# Redesigning a minibinder against a DUF222 protein

The target is a DUF222 domain-containing protein from Actinomycetota.

Target sequence: MSTLLGIYLQDHHAAAMAGTRLARRAASRIDDGKSELATIATEIADDLGTLERLMKHLDVGRNRLKDAAALAGETIARLKPNGRLSERSPLSEVLELETLVVGITGKEALWRSLCTVPAVSTAEIDRLIARAQDQRRRVETLREAAARRCFAGTS

Starting binder: LKPLFKLLVKLLKQIKKNNPESHFSPFMTLILMPALARFKDDVADDDDGDENAELISQFEEVMSELTGN

Here is the predicted structure of the unmutated complex.
Amino acid sequence: MSTLLGIYLQDHHAAAMAGTRLARRAASRIDDGKSELATIATEIADDLGTLERLMKHLDVGRNRLKDAAALAGETIARLKPNGRLSERSPLSEVLELETLVVGITGKEALWRSLCTVPAVSTAEIDRLIARAQDQRRRVETLREAAARRCFAGTS
Amino acid sequence: LKPLFKLLVKLLKQIKKNNPESHFSPFMTLILMPALARFKDDVADDDDGDENAELISQFEEVMSELTGN
Repeated sequence: MSTLLGIYLQDHHAAAMAGTRLARRAASRIDDGKSELATIATEIADDLGTLERLMKHLDVGRNRLKDAAALAGETIARLKPNGRLSERSPLSEVLELETLVVGITGKEALWRSLCTVPAVSTAEIDRLIARAQDQRRRVETLREAAARRCFAGTS
Repeated sequence: LKPLFKLLVKLLKQIKKNNPESHFSPFMTLILMPALARFKDDVADDDDGDENAELISQFEEVMSELTGN
């Protein structure tokens, strides 16, 4: 009965672990909007904790292999051949924020899917949906500012 | 970088073996596919081309299976 829900939650948990790391990296590397990004990164980390609590309530354990794969993939994508982190560029800032927007959208979809699960509080899920929508709007504003900085010379 | 990519491929294959019905969300593709691109760049000048090609093929195959194409 819960096998498909368990798979779904475990996949989202793995993705959320990578997304939390991405959010914290963006907040540490992007200067314009740094304070706002740090706040959003904290909120995203808190949302991972909320997902873990809901999974425990639903008797769904995390999938350690999926979690490890997500973290490994995120790490590899950011490393230079010598093991150092990639150099920062205006385009990389746009793309990192764009990836965050996509990730937050996926989190909202997760919350909306959980509305169909009777054991999950509707009031809590509604708050989580609104929170994700607000996060997406705030990151999109920052992404647009980054795009203006990156593409300012193209005319 | 190659040892970590080998680990990633091994993890993905084990995930598929343990969970034949598993599907990754599109967000997982956004996280994992850049790792493939990074690996290709890292090994472009490497003399172990046959091994590298096999690793790339294995990654692509298992990701296709996990994402539902």

Every structure here, and every verdict on whether binding rises, falls or holds steady, is computed rather than measured.

## Ile31→Ala + Leu32→Met + Arg38→Gln

What happens when three positions in the binder's second helix change together? Ile31 rests on the target's Ala18 and Glu74, while Leu32 grazes Ala69, Ala70 and Gly73. Arg38 lies against target Ile76 and Pro81 and hydrogen-bonds to the Leu79 backbone.

The combination is predicted to be damaging, so the starting binder remains the current lead. The mutant cannot be placed reliably on the target, and no single substitution can be blamed.

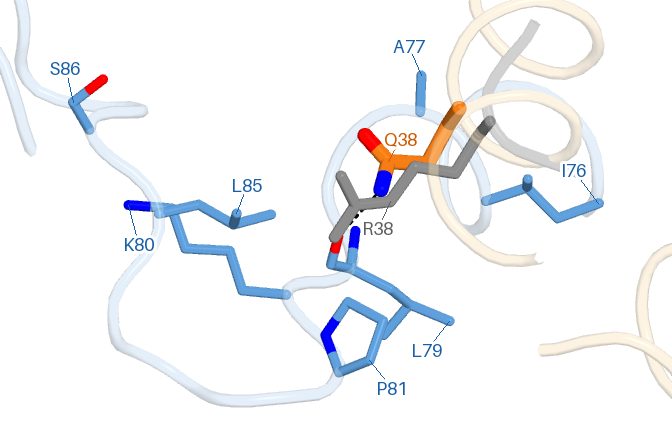
Arg38→Gln near target Ile76, Leu79 and Pro81, with the old side chain gray, the new one orange and target residues blue. Throughout, dashed lines are the polar contacts of just the one model drawn; only those that persist from model to model count as bonds in the text.

## Asn18→Ala

Does the binder need Asn18, which only brushes the target's Leu65? Alanine is predicted to be tolerated, leaving the current lead in place. It makes no lasting contact, and the asparagine probably contributes little.

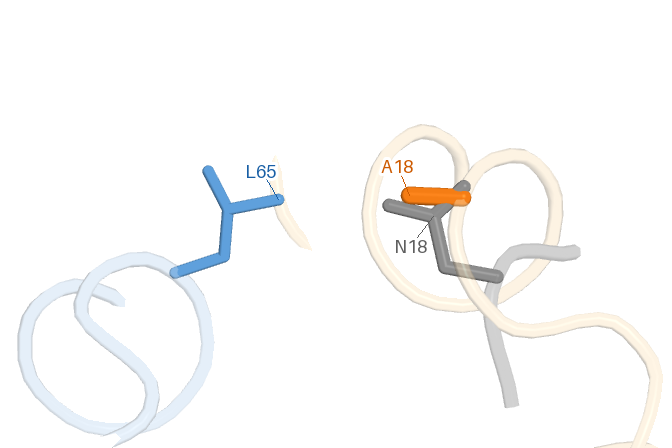
Asn18→Ala beside target Leu65.

## Leu8→Arg + Leu11→Tyr + Phe27→Pro

How does the binder respond to replacing three hydrophobic contacts? Leu8 touches the target's Ala69 and Ile76, Leu11 covers Ala68 and Ala69, and Phe27 lies over Ala15, Gly19 and Gly103.

Severe damage is predicted, and no trustworthy binding mode emerges. A charge on a nonpolar surface, a bulky ring and a proline in a helix are all plausible culprits, but this mutant cannot separate them.

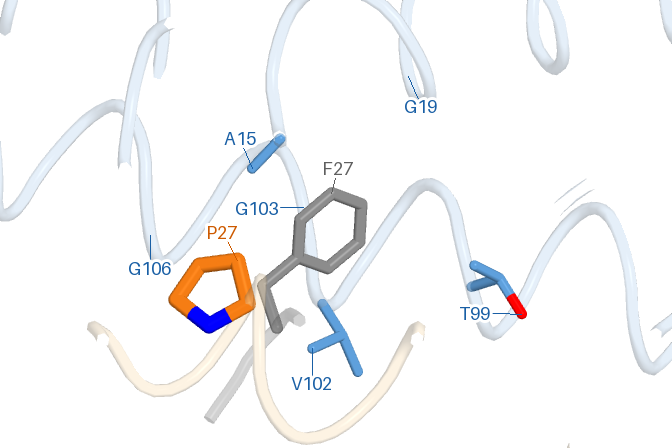
Phe27→Pro near target Ala15, Gly19 and Gly103.

## Leu4→Gly + Phe5→Met + Phe27→His

What if the start of the first helix changes along with Phe27? The binder's Leu4 and Phe5 both meet target Ile76, with Leu4 also reaching Thr75. Phe27 covers target Ala15, Gly19 and Gly103.

This set is predicted to be damaging. Gly4 and Met5 only skim Ile76, while His27 shifts to the target's His12 and Gly106. Thinner cover over Ile76 may be responsible, as may glycine's tendency to loosen helices.

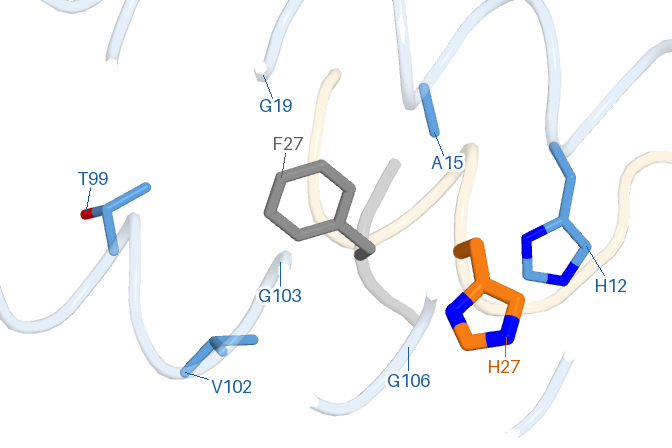
Phe27→His near target His12, Ala15, Gly103 and Gly106.

## Leu11→Asn

Can an amide stand in for the binder's Leu11, which sits on target Ala68 and Ala69? The swap is predicted to be damaging. Asn11 leaves both alanines and touches target Leu65 instead. Their methyl groups offer no hydrogen bonds, so leucine is probably the better partner.

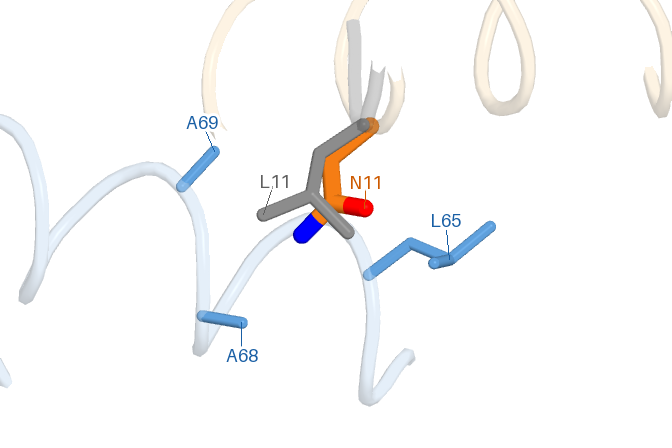
Leu11→Asn with target Leu65, Ala68 and Ala69.

## Leu8→Asn

How does the same swap fare a turn earlier, where the binder's Leu8 spans target Ala69 and Ile76? This too is predicted to be damaging. Asn8 keeps Ile76 and meets Ala72, but loses Ala69. Uncovering that alanine may be the cost.

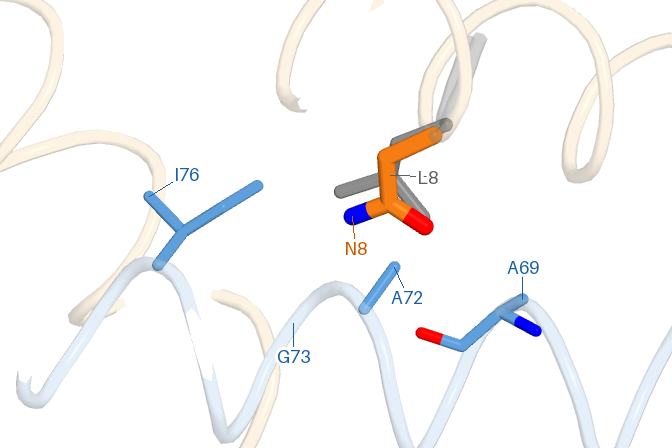
Leu8→Asn with target Ala69, Ala72 and Ile76.

## Arg38→Val

Does the binder depend on Arg38's reach to target Ile76, Pro81 and the Leu79 backbone? Valine is predicted to be tolerated, with no gain over the current lead. It lies against target Ile76 and Ala77, giving up Pro81 and the hydrogen bond. Nonpolar contact around Ile76 seems sufficient.

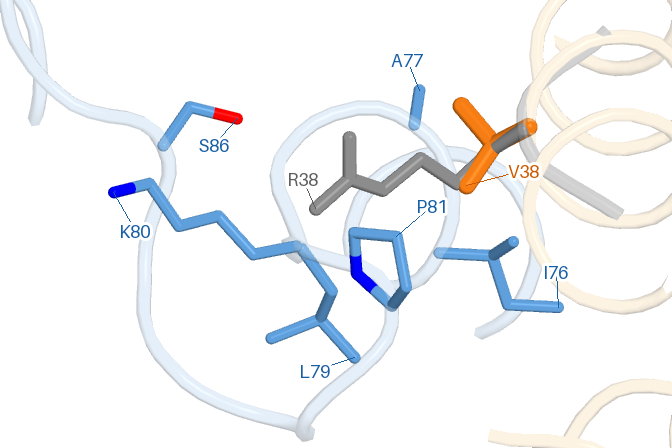
Arg38→Val with target Ile76, Ala77, Leu79 and Pro81.

## Glu21→Lys

What does reversing a charge in the binder's loop do? Glu21 has only glancing contact with the target's Leu4 and Ile7. The prediction is neutral, and the substitution is not kept. Lys21 finds no steady partner, which suggests that charge matters little at this spot.

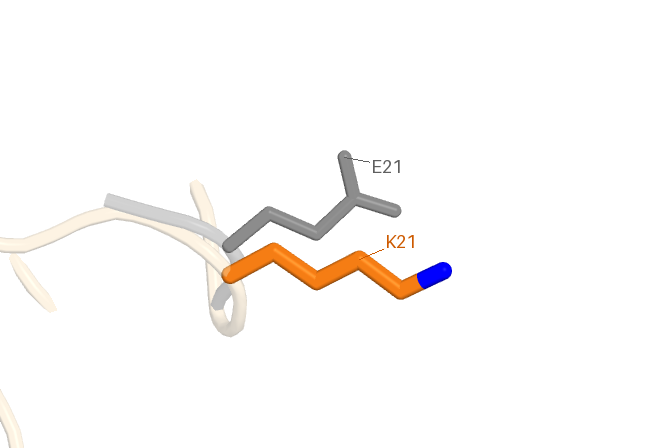
Glu21→Lys, with the old binder laid onto the new pose and no target residue close enough to draw.

## Leu32→Tyr

How does a larger side chain do at the binder's Leu32, which lightly touches target Ala69, Ala70 and Gly73? Tyrosine is predicted to be damaging.

It settles against Ala69 and Ala70 and hydrogen-bonds to the Ala70 backbone. However, binder Met28 loses target Ala70, and binder Ile31 loses target Glu74. The ring may gain its contacts by crowding its neighbors.

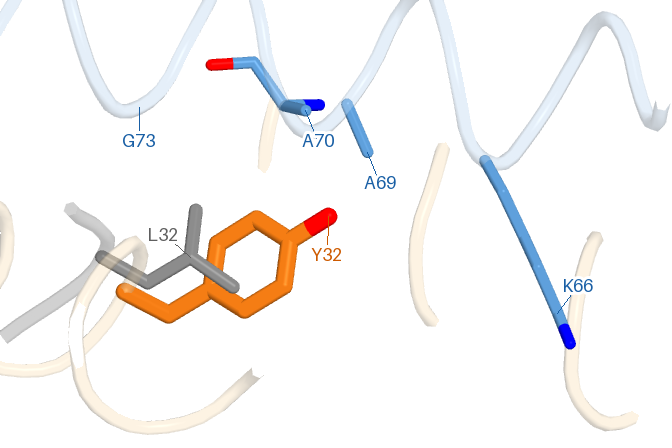
Leu32→Tyr with target Ala69, Ala70 and Gly73.

## Leu8→Arg

What does arginine do by itself in place of the binder's Leu8, over target Ala69 and Ile76? It is predicted to be severely damaging, and the complex has no dependable modelled arrangement. A long, positively charged side chain probably cannot fit against this close, nonpolar surface. This substitution alone could account for the outcome of the earlier triple mutant containing it.

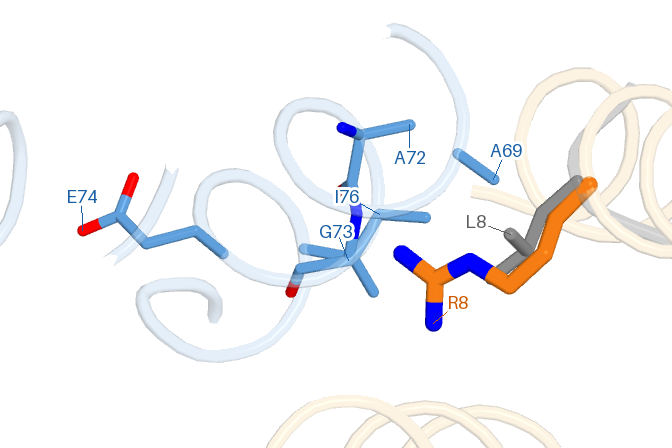
Leu8→Arg near target Ala69, Ala72, Gly73 and Ile76.

## Arg38→Lys

Can another positive residue replace the binder's Arg38 beside target Ile76, Leu79 and Pro81? Lysine is predicted to be tolerated, and the current lead stands. Like valine, it touches Ile76 and Ala77 without the backbone hydrogen bond. The carbon portion of the side chain appears to matter more than its tip.

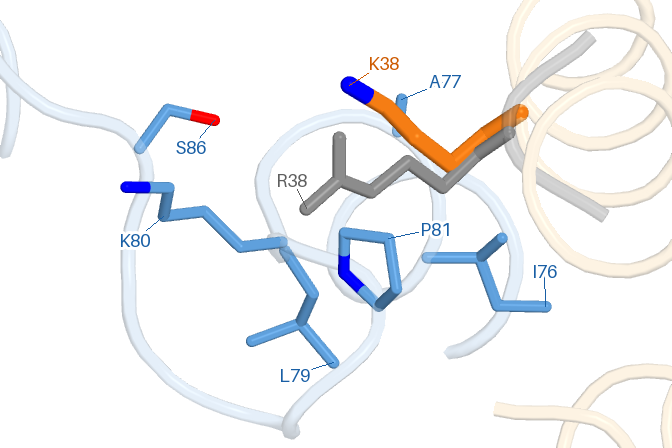
Arg38→Lys with target Ile76, Ala77, Leu79 and Pro81.

## Ser22→Asp

What happens when the binder's Ser22, a loop residue hydrogen-bonded to target Lys66, becomes an acid? The substitution is predicted to be highly advantageous, and this mutant becomes the current lead.

Asp22 forms a salt bridge with Lys66, and the backbone of binder His23 now hydrogen-bonds to the same lysine. Pairing opposite charges probably anchors the loop, outweighing some contacts lost by binder Phe27 and Leu30. The binder's Ser25 also gains a backbone hydrogen bond to target Asp11, but that appears in neutral and damaging mutants too, so it explains little.

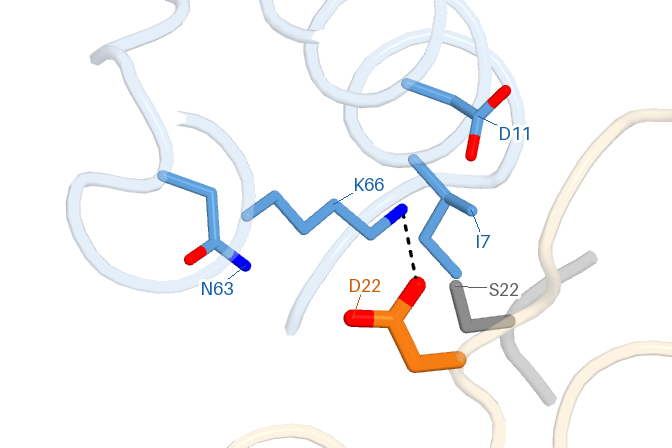
Ser22→Asp with target Asp11, Asn63 and Lys66.

## Asp41→Ala

Does the binder's Asp41 matter, given its faint contact with target Pro81? Removing the acid is predicted to be tolerated, and the current lead is unchanged. Ala41 has no consistent contact, so the position probably lies outside the working interface.

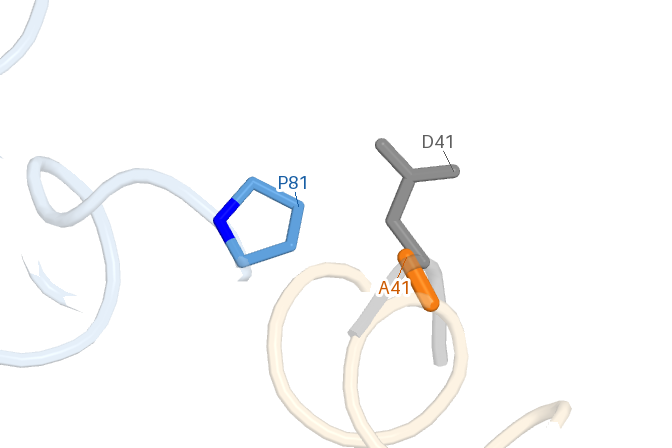
Asp41→Ala beside target Pro81.

## Pro34→Arg

What comes of replacing Pro34, which sits in the binder's second helix and just reaches target Ala77? Arginine is predicted to be advantageous, and it joins Asp22 in the current lead.

Arg34 makes fuller contact with Ala77. Binder Phe27 moves from target His12 and Gly106 toward Thr99 and Gly103. Proline lacks the backbone NH that helices use for hydrogen bonding, so its removal may help as much as the added contact does.

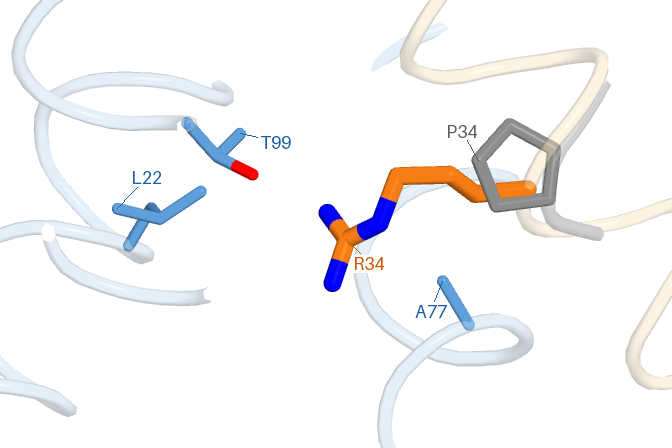
Pro34→Arg with target Leu22, Ala77 and Thr99.

## Leu4→Ile + Phe5→Leu + Asp42→Ser

How do three modest changes at the ends of the interface add up? The binder's Leu4 now touches target Ala72, Thr75 and Ile76. Phe5 meets Ile76, and Asp42 meets Pro81.

Together they are predicted to be damaging. Ile4 and Leu5 touch only Ile76, Ser42 loses Pro81, and binder Leu8 slips off Ile76. Shape may matter along with hydrophobicity here, though the substitutions cannot be judged separately.

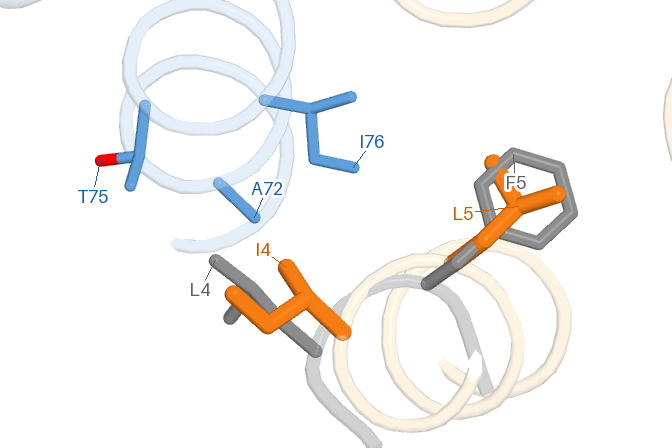
Leu4→Ile + Phe5→Leu with target Ala72, Thr75 and Ile76.

## Leu8→Asp + Ile15→Thr + Phe24→Leu

What follows when two contacts turn polar and a third shrinks? The binder's Leu8 covers target Ala69, Ala72 and Ile76. Ile15 touches Leu65 and Lys66, and Phe24 leans on Lys66.

The trio is predicted to be tolerated, without displacing the current lead. Asp8 keeps both alanines and hydrogen-bonds to the target's Gly73 backbone, while binder Leu12 also reaches Ala69. Thr15 retains only Lys66, and Leu24 grazes Asp11 and Lys66.

Unlike Asn8 earlier, Asp8 keeps Ala69 covered, which may help. Still, both its companion substitutions and the background differ, so the contacts do not settle why this mutant holds up.

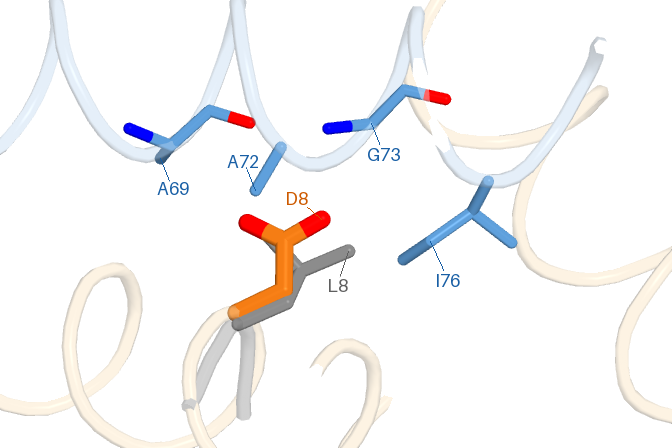
Leu8→Asp with target Ala69, Ala72, Gly73 and Ile76.

## His23→Gln + Phe24→Val + Phe27→Asn

What is the effect of replacing three rings in and beside the binder's loop? His23 bonds to target Lys66 through its backbone, and Phe24 rests on that lysine. Phe27 touches target Ala15, Thr99, Val102 and Gly103.

The combination is predicted to be advantageous and becomes the current lead. Gln23 preserves the backbone bond, Val24 only brushes Asp11 and Lys66, and Asn27 hydrogen-bonds to the target's Gly103 backbone. Binder Ile31 gains target Ala15 and Ala70, and binder Arg34 forms a salt bridge with target Glu74. Smaller side chains may let the second helix seat better, but no one substitution can take the credit.

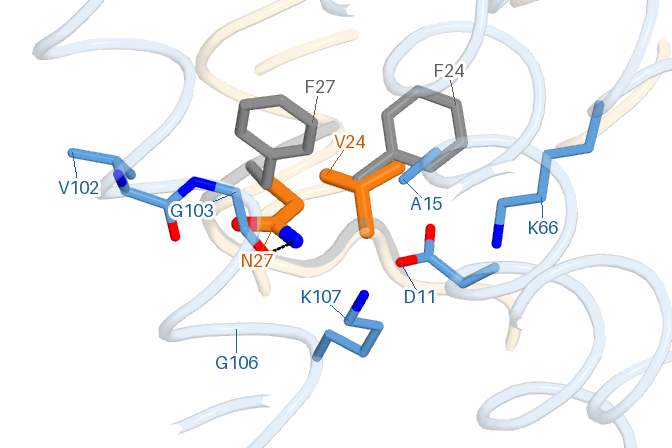
Phe27→Asn + Phe24→Val with target Asp11, Lys66, Val102 and Gly103.

## The resulting design

The best design carries Ser22→Asp + His23→Gln + Phe24→Val + Pro34→Arg + Phe27→Asn. Its interface is modelled with confidence, and its predicted binding is far better than the starting binder's.

Final binder: LKPLFKLLVKLLKQIKKNNPEDQVSPNMTLILMRALARFKDDVADDDDGDENAELISQFEEVMSELTGN

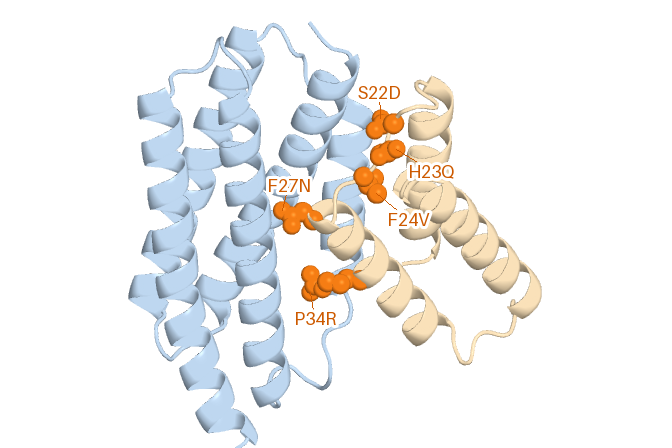
The final complex, with the target pale blue, the binder pale orange and side chains that differ from the start as orange spheres.

## What this target wants

The predictions favor nonpolar cover along the target helix from Leu65 to Ile76. The binder supplies it with Leu4, Phe5, Leu8, Leu11 and Ile15, while Met28, Ile31 and Ala35 fit against the target's alanines and glycines from the second helix. Leucine is the safest choice at positions 8 and 11, although Asp8 is tolerated in one combination.

Around that surface, they favor well-placed polar partners. The clearest is an acid at binder position 22, facing target Lys66. Arginine is preferred to proline at 34, and in the final model it pairs with target Glu74. Asn27, reaching the target's Gly103 backbone, is favored as part of a set with Gln23 and Val24. Binder positions 18, 21 and 41 appear permissive, and 38 accepts arginine, lysine or valine against target Ile76.

The predictions argue most strongly against arginine at binder position 8. They also disfavor asparagine at 8 or 11, tyrosine at 32, and combinations that thin the first helix's cover of target Thr75 and Ile76.